Mutating a miniprotein binder against a phage protein

The target was a phage protein with this sequence: MNIKALIKKYEELWNEHSPFYEPVPYTSMVELFLKELKQLDEPEKVKVPQFMADWIDYFKKNGDWDLFQAMDYLFGKKEIREWLEYKNNQDLFARAWLDGYEVEKEKRYLVTLKNRQPLVKSQSGSTLYFSQDITARNYKGTQKELEDAKFGWVFDCPGIEIEEVK

The starting binder had this sequence: NNHSNRDKVLAAAIIFKTARFFKAYMKAYGGASEESIEKFIQMLVEDLKDFFDDEDTKKMEEQLRIILYN

Predicted structure:
């Protein structure tokens, strides 16, 4: 018997007959259980960091890599090996490879002065600054991107408003 | 048996979720007879045998009995 057949068996117990002698009323409790049971057959995609998603995409687009070859290659890279050796991250990588994944979203922030002046990216894209045009396109950056651009101080500054992008 | 480790984990999850649900449902509706509980355990154990060997099935049956009789 496979997993789909097992789930269907237990779903049918409540739709046709209870295994008990006693009458079994159909309730919202039963409906919730049946919904949860059906969800077990749908594989939940694991969440991986962006850098790992980029590597999986690269391997799948560039040649005939199998799971073992891809993981062995990544173990040769110090920073990635450290991630792979932490907790269950090897299993996480393998599940992402075999069953697909969702990218773990890093939080992005909108930064404004309290007078509504937005933090914007220069036209060249090389710098960030506060625009006097309150309608200018507000830059969306991760904490790391803001820190790299020398704007890490905005997270602890009383003249600044920070809004997390959803 | 010819089941992957993933399928064994899913089978266990399904069977233990079903057991916990039946415990909660029977408690909400005044309990169930020992005969009904034993028939239910036998059904779950037979399904476990399709995925697990006899030693693991016995250990899981002990856990199912704790859930259903506690």

All structures here were computed, and every verdict on binding is a prediction drawn from a modeled interface, not a measurement.

The first mutant combined A11Y in the binder's first helix with M43Q in its second. A11 had only grazed target I3 and L6, while M43 had packed against target K9, Y10 and L13. Relative to the starting design, the pair weakened the predicted association with the target. The mutant could not be placed reliably, so either the bulky tyrosine or the polar glutamine may have been responsible. The starting design remained the current lead.

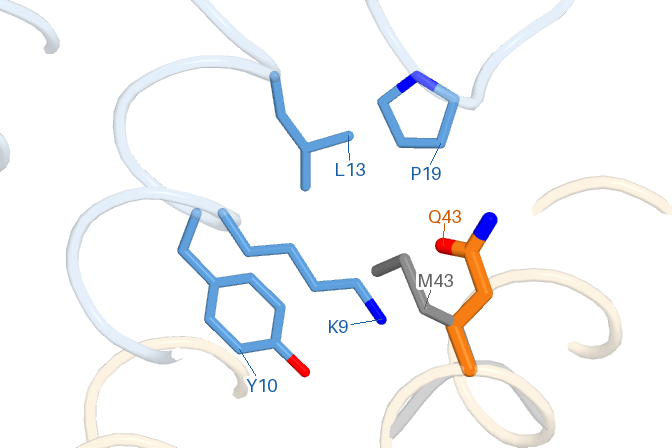
M43Q, laid onto the earlier pose near target K9, Y10 and L13, with the old side chain gray, the new one orange and target residues blue. These views use one predicted model apiece and draw its polar contacts as dashes; the text goes by what most predictions agree on, which may be fewer bonds.

V9A shortened a first-helix residue that had no consistent contact with the target. From what the model said, it likely enhanced binding, and this mutant became the current lead. A9 made no consistent contact either, but other residues shifted. Binder F22 and Y25 picked up target Y21, and binder M43 reached target F20. Meanwhile F22 left target F20, and Y25 lost target V24 and its hydrogen bond to the P25 backbone. Alanine favors helices more than valine does, which may have helped, but the contacts gave no clear explanation.

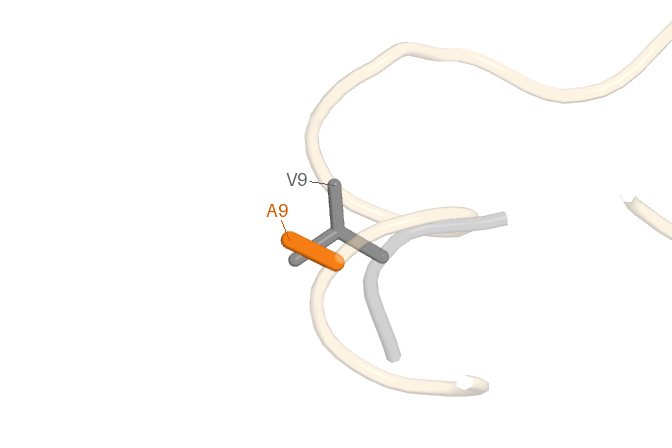
V9A, with no target residue close enough to be drawn.

Next came F21Y with L44N. Binder F21, in the first helix, had rested on target W14, M29, V30 and F33, and L44, in the second, on target Y10. Their predicted effect on binding was to weaken it greatly, and the mutant was set aside. No dependable pose emerged. Both mutations put polar groups against hydrophobic surface, a plausible cost that could not be divided between them.

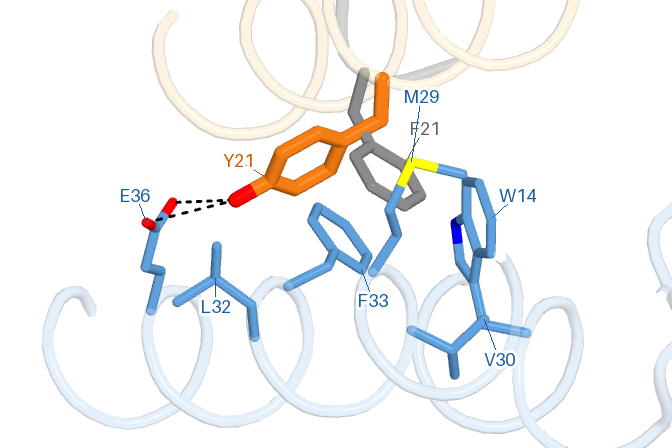
F21Y among target W14, M29, V30 and F33.

F21V was then paired with K39V. Binder F21 had occupied the same hydrophobic patch, while K39, in the second helix, had only brushed target F20. Relative to the current lead, the pair sharply weakened the modeled association and was dropped. The binder's position became uncertain. Valine probably could not fill the space of a phenyl ring, although K39V may also have contributed.

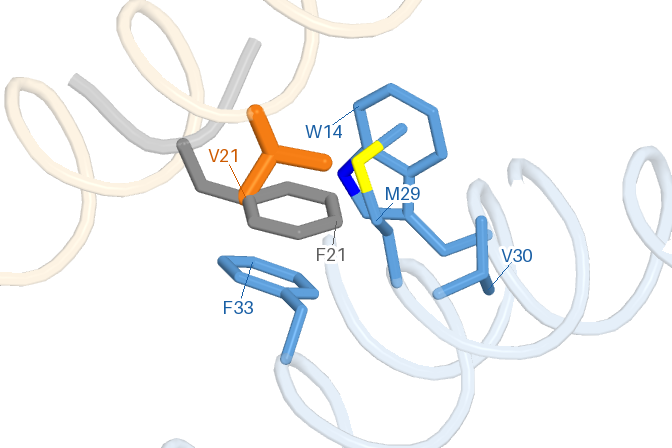
F21V beside target W14, M29, V30 and F33.

Y29R replaced a tyrosine near the end of the binder's first helix that had lain against target P25 and T27. According to the model, it likely enhanced binding, and it was carried forward. R29 packed against target F20 and Y26 and formed a salt bridge with target E22. Binder F22 gained target P19 and F20, and binder I15 gained target L6, while contacts with target Y21 and between binder Y25 and target M29 disappeared. Arginine seemed to suit this loop because it could lie along aromatic rings while its charged tip reached an acid.

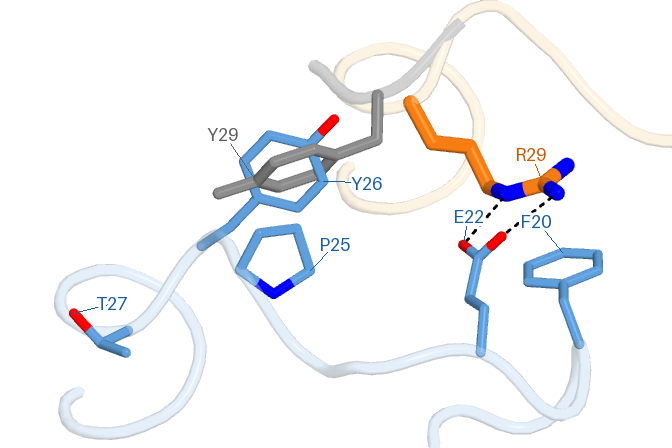
Y29R beside target F20, E22, P25, Y26 and T27.

The next mutant carried T18V, S36E, Q63K and L64I. Binder T18 had touched target Y10 and F33, and S36 had touched target F20, while Q63 and L64, in the third helix, had no regular partners. What the set did to predicted binding was strengthen it, so all four were kept. Binder V18 and E36 retained the old contacts, I64 still had none, and K63 packed against target F68 and formed a salt bridge with target D72. Binder I14 lost target Y10, and M43 lost target L13. The new charge pair and the removal of a hydroxyl beside aromatic rings were both plausible gains, but neither was tested alone.

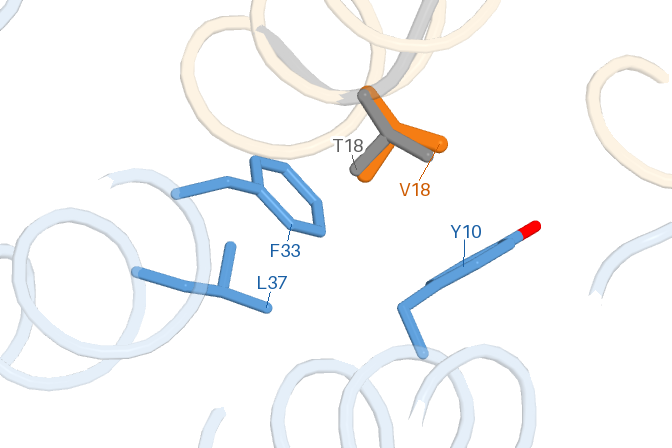
T18V near target Y10, F33 and L37, with the old binder laid onto the new pose.

M26F changed a first-helix methionine that had packed against target F20. Compared with the current lead, it greatly weakened the predicted association and was discarded. The model found no convincing placement. A rigid ring may have been unable to fit where the flexible methionine had, against either the target or the binder's own helices.

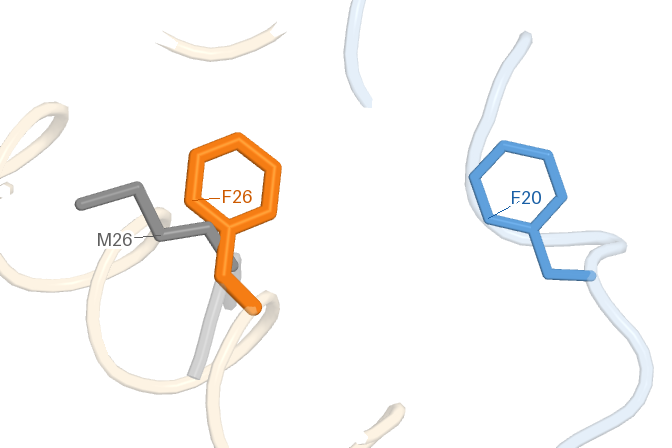
M26F next to target F20.

A24E and E46D went in together. Binder A24, in the first helix, had skimmed target M29, and E46, in the second, had no lasting target contact. From what the model said, they likely enhanced binding, and the mutant became the current lead. E24 still only skimmed M29, and D46 found no partner. The one gain, binder R29 against target Y26, had been seen before, so the contacts did not explain the result.

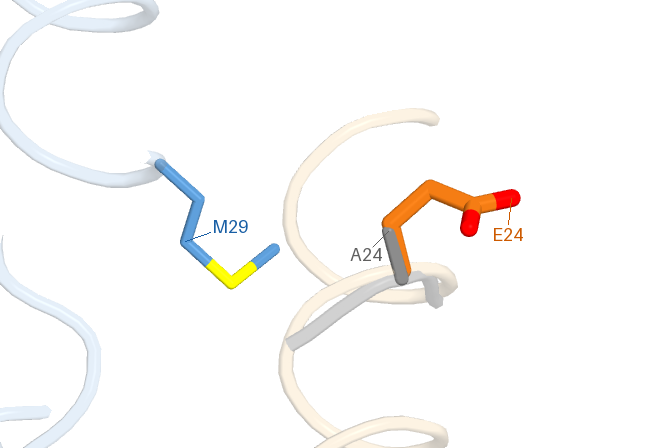
A24E next to target M29.

K17H was combined with F40I. Binder K17, in the first helix, had lain along target F33, E36, L37 and L40, forming a salt bridge with that glutamate. Binder F40, in the second helix, had packed against target W14 and P19. The computed effect on binding was a large weakening, and neither mutation was kept. The pose could not be trusted. Histidine lacks lysine's reach and dependable charge, and isoleucine lacks a ring, so either loss could have mattered.

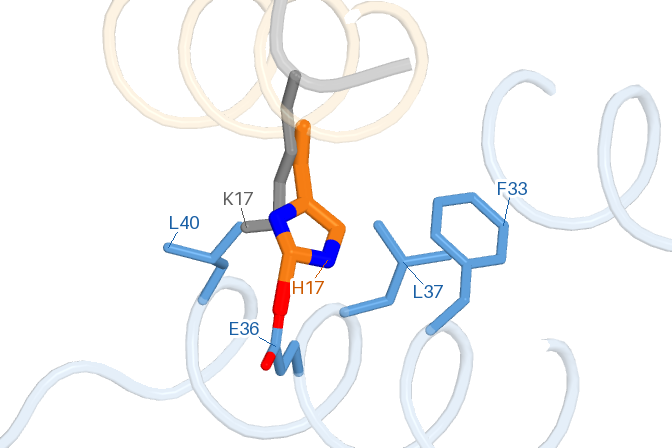
K17H near target F33, E36, L37 and L40.

F21R, on its own, replaced the binder ring that had sat on target W14, M29, V30 and F33. Relative to the current lead, it severely weakened the predicted association and was rejected. The binder no longer docked convincingly. The likely reason was that a charged side chain is costly to bury in a hydrophobic patch and matches its shape poorly.

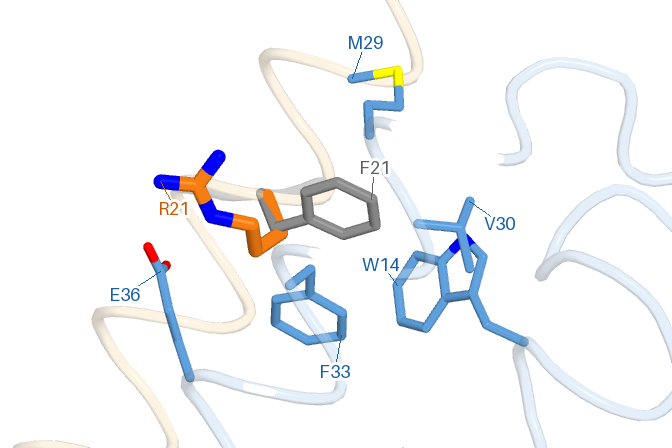
F21R, laid onto the earlier pose among target W14, M29, V30 and F33.

D56K and I66D changed two third-helix residues of the binder, neither in regular contact with the target. By the model's account, they likely enhanced binding, and both were carried forward. Binder K56 formed a salt bridge with target D66, while the new aspartate found no partner. Binder R20 reached target Q90, M60 reached target F68, and I15 moved from target Y10 to L6. Turning an acid into a base near a target aspartate was the most evident explanation, though a contribution from I66D could not be excluded.

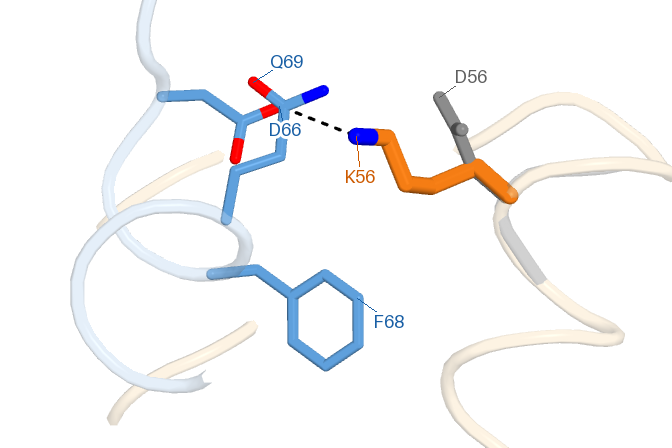
D56K near target D66, F68 and Q69, with the old binder laid onto the new pose.

The following mutant carried V18T, F21Y, F22Y and K63Q. Binder V18 had touched target Y10, W14 and F33, and F21 its usual patch. F22 had packed against target W14, P19 and F20, and K63 had engaged target F68 and D72. What these mutations did to modeled binding was weaken it drastically, and the current lead stood. No reliable complex was obtained. Adding hydroxyls around target W14 and removing a salt bridge could each have hurt.

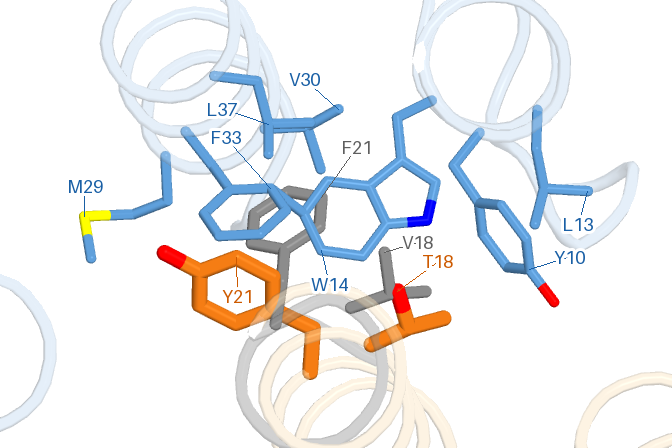
F21Y and V18T near target Y10, W14, M29, V30 and F33.

A28K was tried with D50V. Binder A28, in the first helix, had packed against target Y26 and M29 and made a backbone hydrogen bond to Y26. Binder D50, in the second, had hydrogen-bonded to the backbone of target M1. Relative to the current lead, the pair weakened the predicted association and was not kept. K28 retained only M29, and V50 merely packed against M1. Losing the hydrogen bond at each site probably accounted for the decline, in unknown shares.

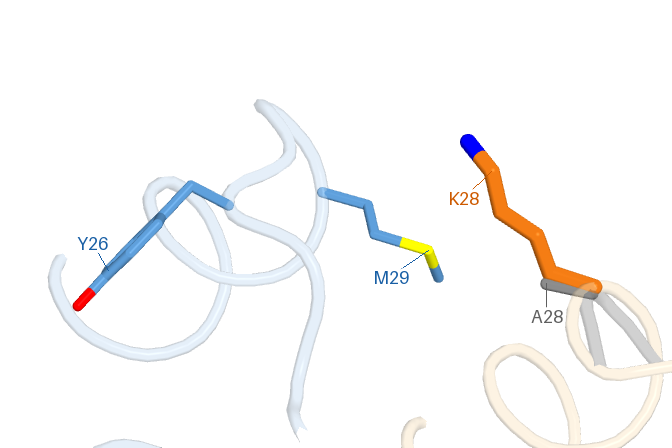
A28K beside target Y26 and M29.

K17N altered the binder lysine, which by then had formed salt bridges with both target E36 and D91 while lying along F33, L37 and L40. From what the model said, it likely diminished binding a great deal, and it was dropped. The binder's placement was doubtful. Short, neutral asparagine could presumably neither span the hydrophobic residues nor pair with the acids, consistent with the earlier histidine mutant.

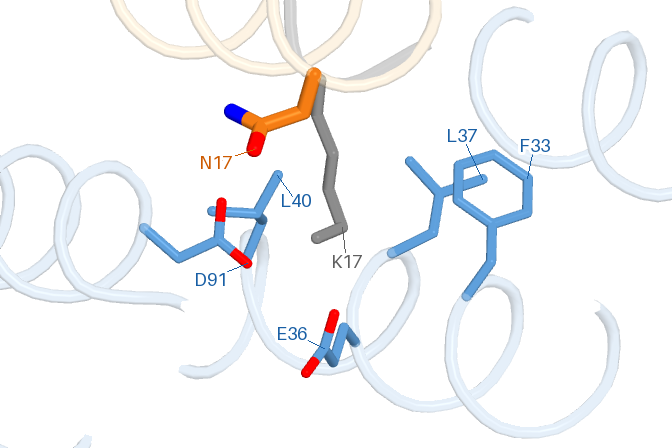
K17N, laid onto the earlier pose near target F33, E36, L37, L40 and D91.

R6K, K17Y, F21L and A28Q were introduced together along the first helix. Binder R6 had formed salt bridges with target D41 and D99, and K17 with E36 and D91. F21 had covered the patch around target W14, and A28 had met target Y26 and M29. The predicted effect on binding was to weaken it heavily, and all four were discarded. There was no credible pose to inspect. Losing the charge at 17 or the ring at 21 fitted earlier results, but no mutation could be singled out.

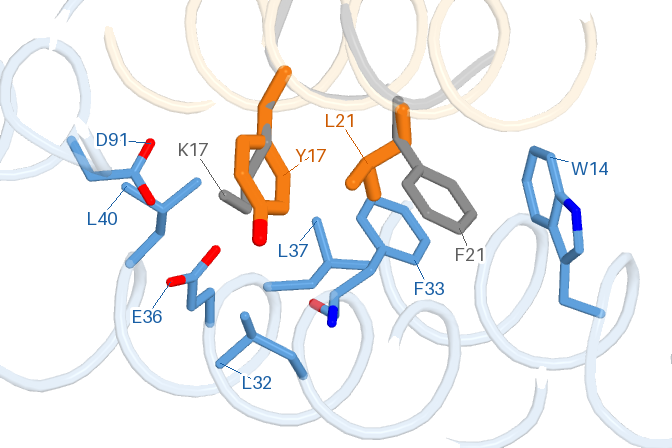
K17Y and F21L, laid onto the earlier pose near target W14, F33, E36 and D91.

L10K was paired with F21Q. Binder L10, in the first helix, had packed against target I3, L40, D41 and L98, and F21 against target W14, M29, V30 and F33. Relative to the current lead, the pair greatly weakened the computed association and was set aside. The model could not position the binder with any certainty. Both mutations put polar side chains into largely hydrophobic sites, and nearby target D41 apparently did not compensate.

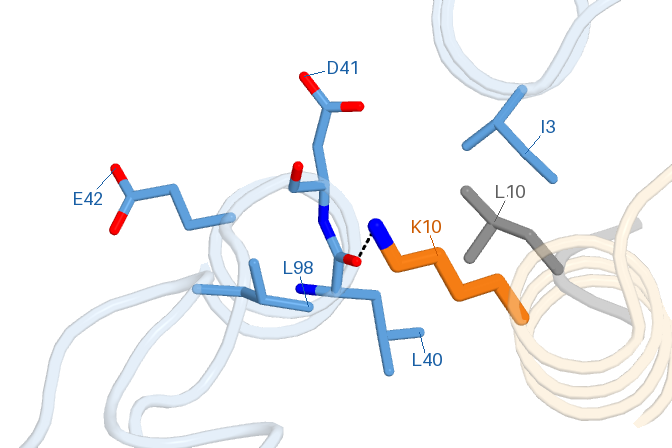
L10K near target I3, L40, D41 and L98.

A13K enlarged a first-helix alanine that had lightly touched target L40, L67 and A94. According to the model, it likely diminished binding by a wide margin, and it was not kept. K13 packed against target L40, and binder F40 gained target F20. However, binder R6 lost its salt bridges with target D41 and D99, and binder A9 lost target L67. The long side chain probably wedged this end of the helix away from the target.

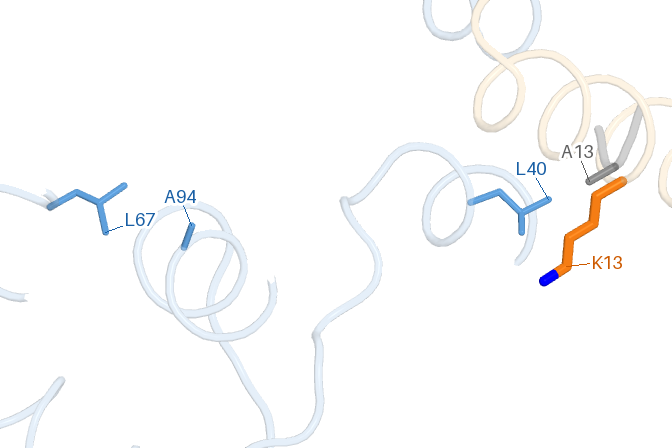
A13K among target L40, L67 and A94.

E24Q was combined with K63G. Binder E24 had only brushed target M29, whereas K63 had packed against target F68 and paired with D72. What they did to predicted binding was weaken it greatly, so the current lead was retained. Q24 still brushed M29, but G63 had no stable contact. Binder R6 lost its salt bridge with target D41 and L10 lost target L40 and D41, while I15 regained target Y10. Glycine, which removed the charge pair and tends to loosen helices, was the likelier cause, though it was not tested alone.

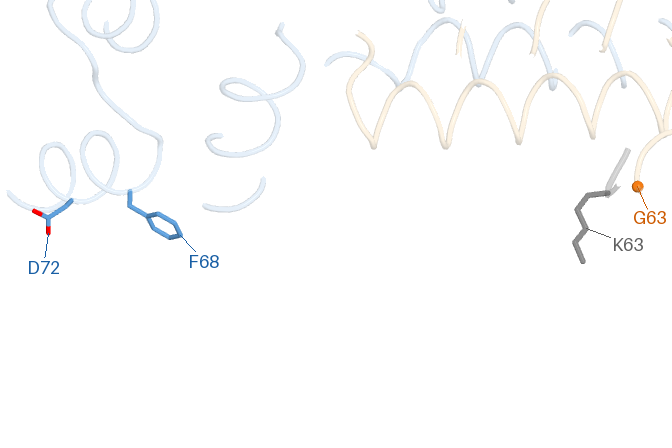
K63G near target F68 and D72.

F21Y was then made by itself, adding a hydroxyl to the binder ring that had packed against target W14, M29, V30 and F33. Relative to the current lead, it sharply weakened the predicted association and was rejected. Again no trustworthy pose emerged. The patch seemed to lack room or a hydrogen-bonding partner for the hydroxyl, which could have been enough to explain both earlier mutants containing F21Y.

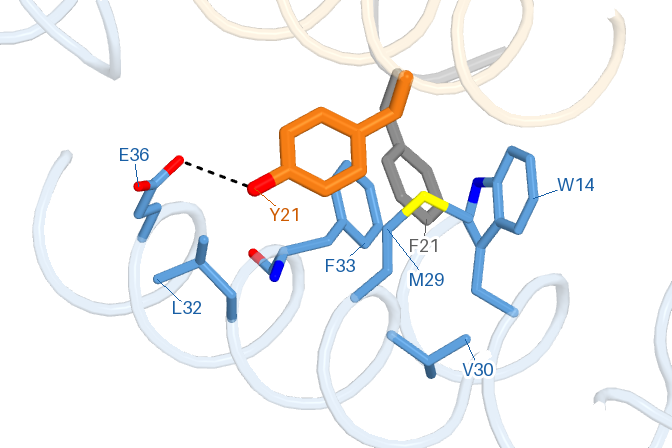
F21Y surrounded by target W14, M29, V30, L32, F33 and E36.

The best design overall carried V9A, T18V, A24E, Y29R, S36E, E46D, D56K, Q63K, L64I and I66D. It was predicted to bind far better than the starting design, and its interface was modeled with confidence. Its sequence was: NNHSNRDKALAAAIIFKVARFFKEYMKARGGASEEEIEKFIQMLVDDLKDFFDDEKTKKMEEKIRDILYN

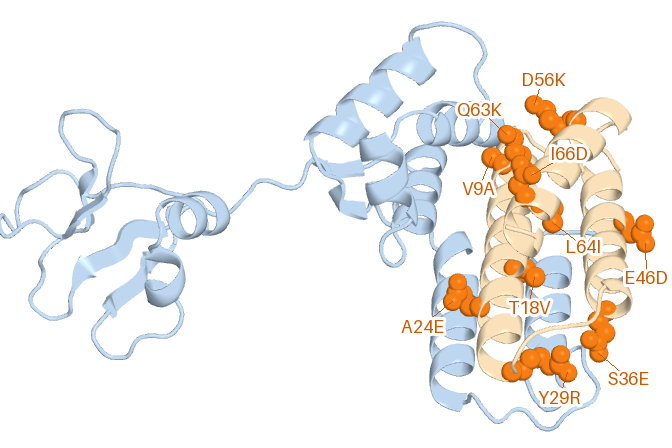
The final complex, with the target pale blue, the binder pale orange and side chains that differ from the start as orange spheres.

The predictions favored a hydrophobic first helix with well-placed positive charges. Binder position 21 called for phenylalanine against target W14, M29, V30 and F33, and position 17 for lysine reaching target E36 and D91. Every mutant that changed either fared far worse. Binder L10, I14, V18, F22, Y25 and F40 supplied further packing, and D47 paired with target K9, though none was tested alone.

Around that core, the predictions favored bases facing target acids: binder R29 with target E22 and, on less direct evidence, K56 with D66, K63 with D72, and R6 with D41 and D99. They also favored alanine at binder positions 9 and 13 and methionine at 26. The changes to avoid were polar groups in the hydrophobic patch, even a single hydroxyl, along with a long side chain at 13, a rigid ring at 26, and loss of the lysine at 17.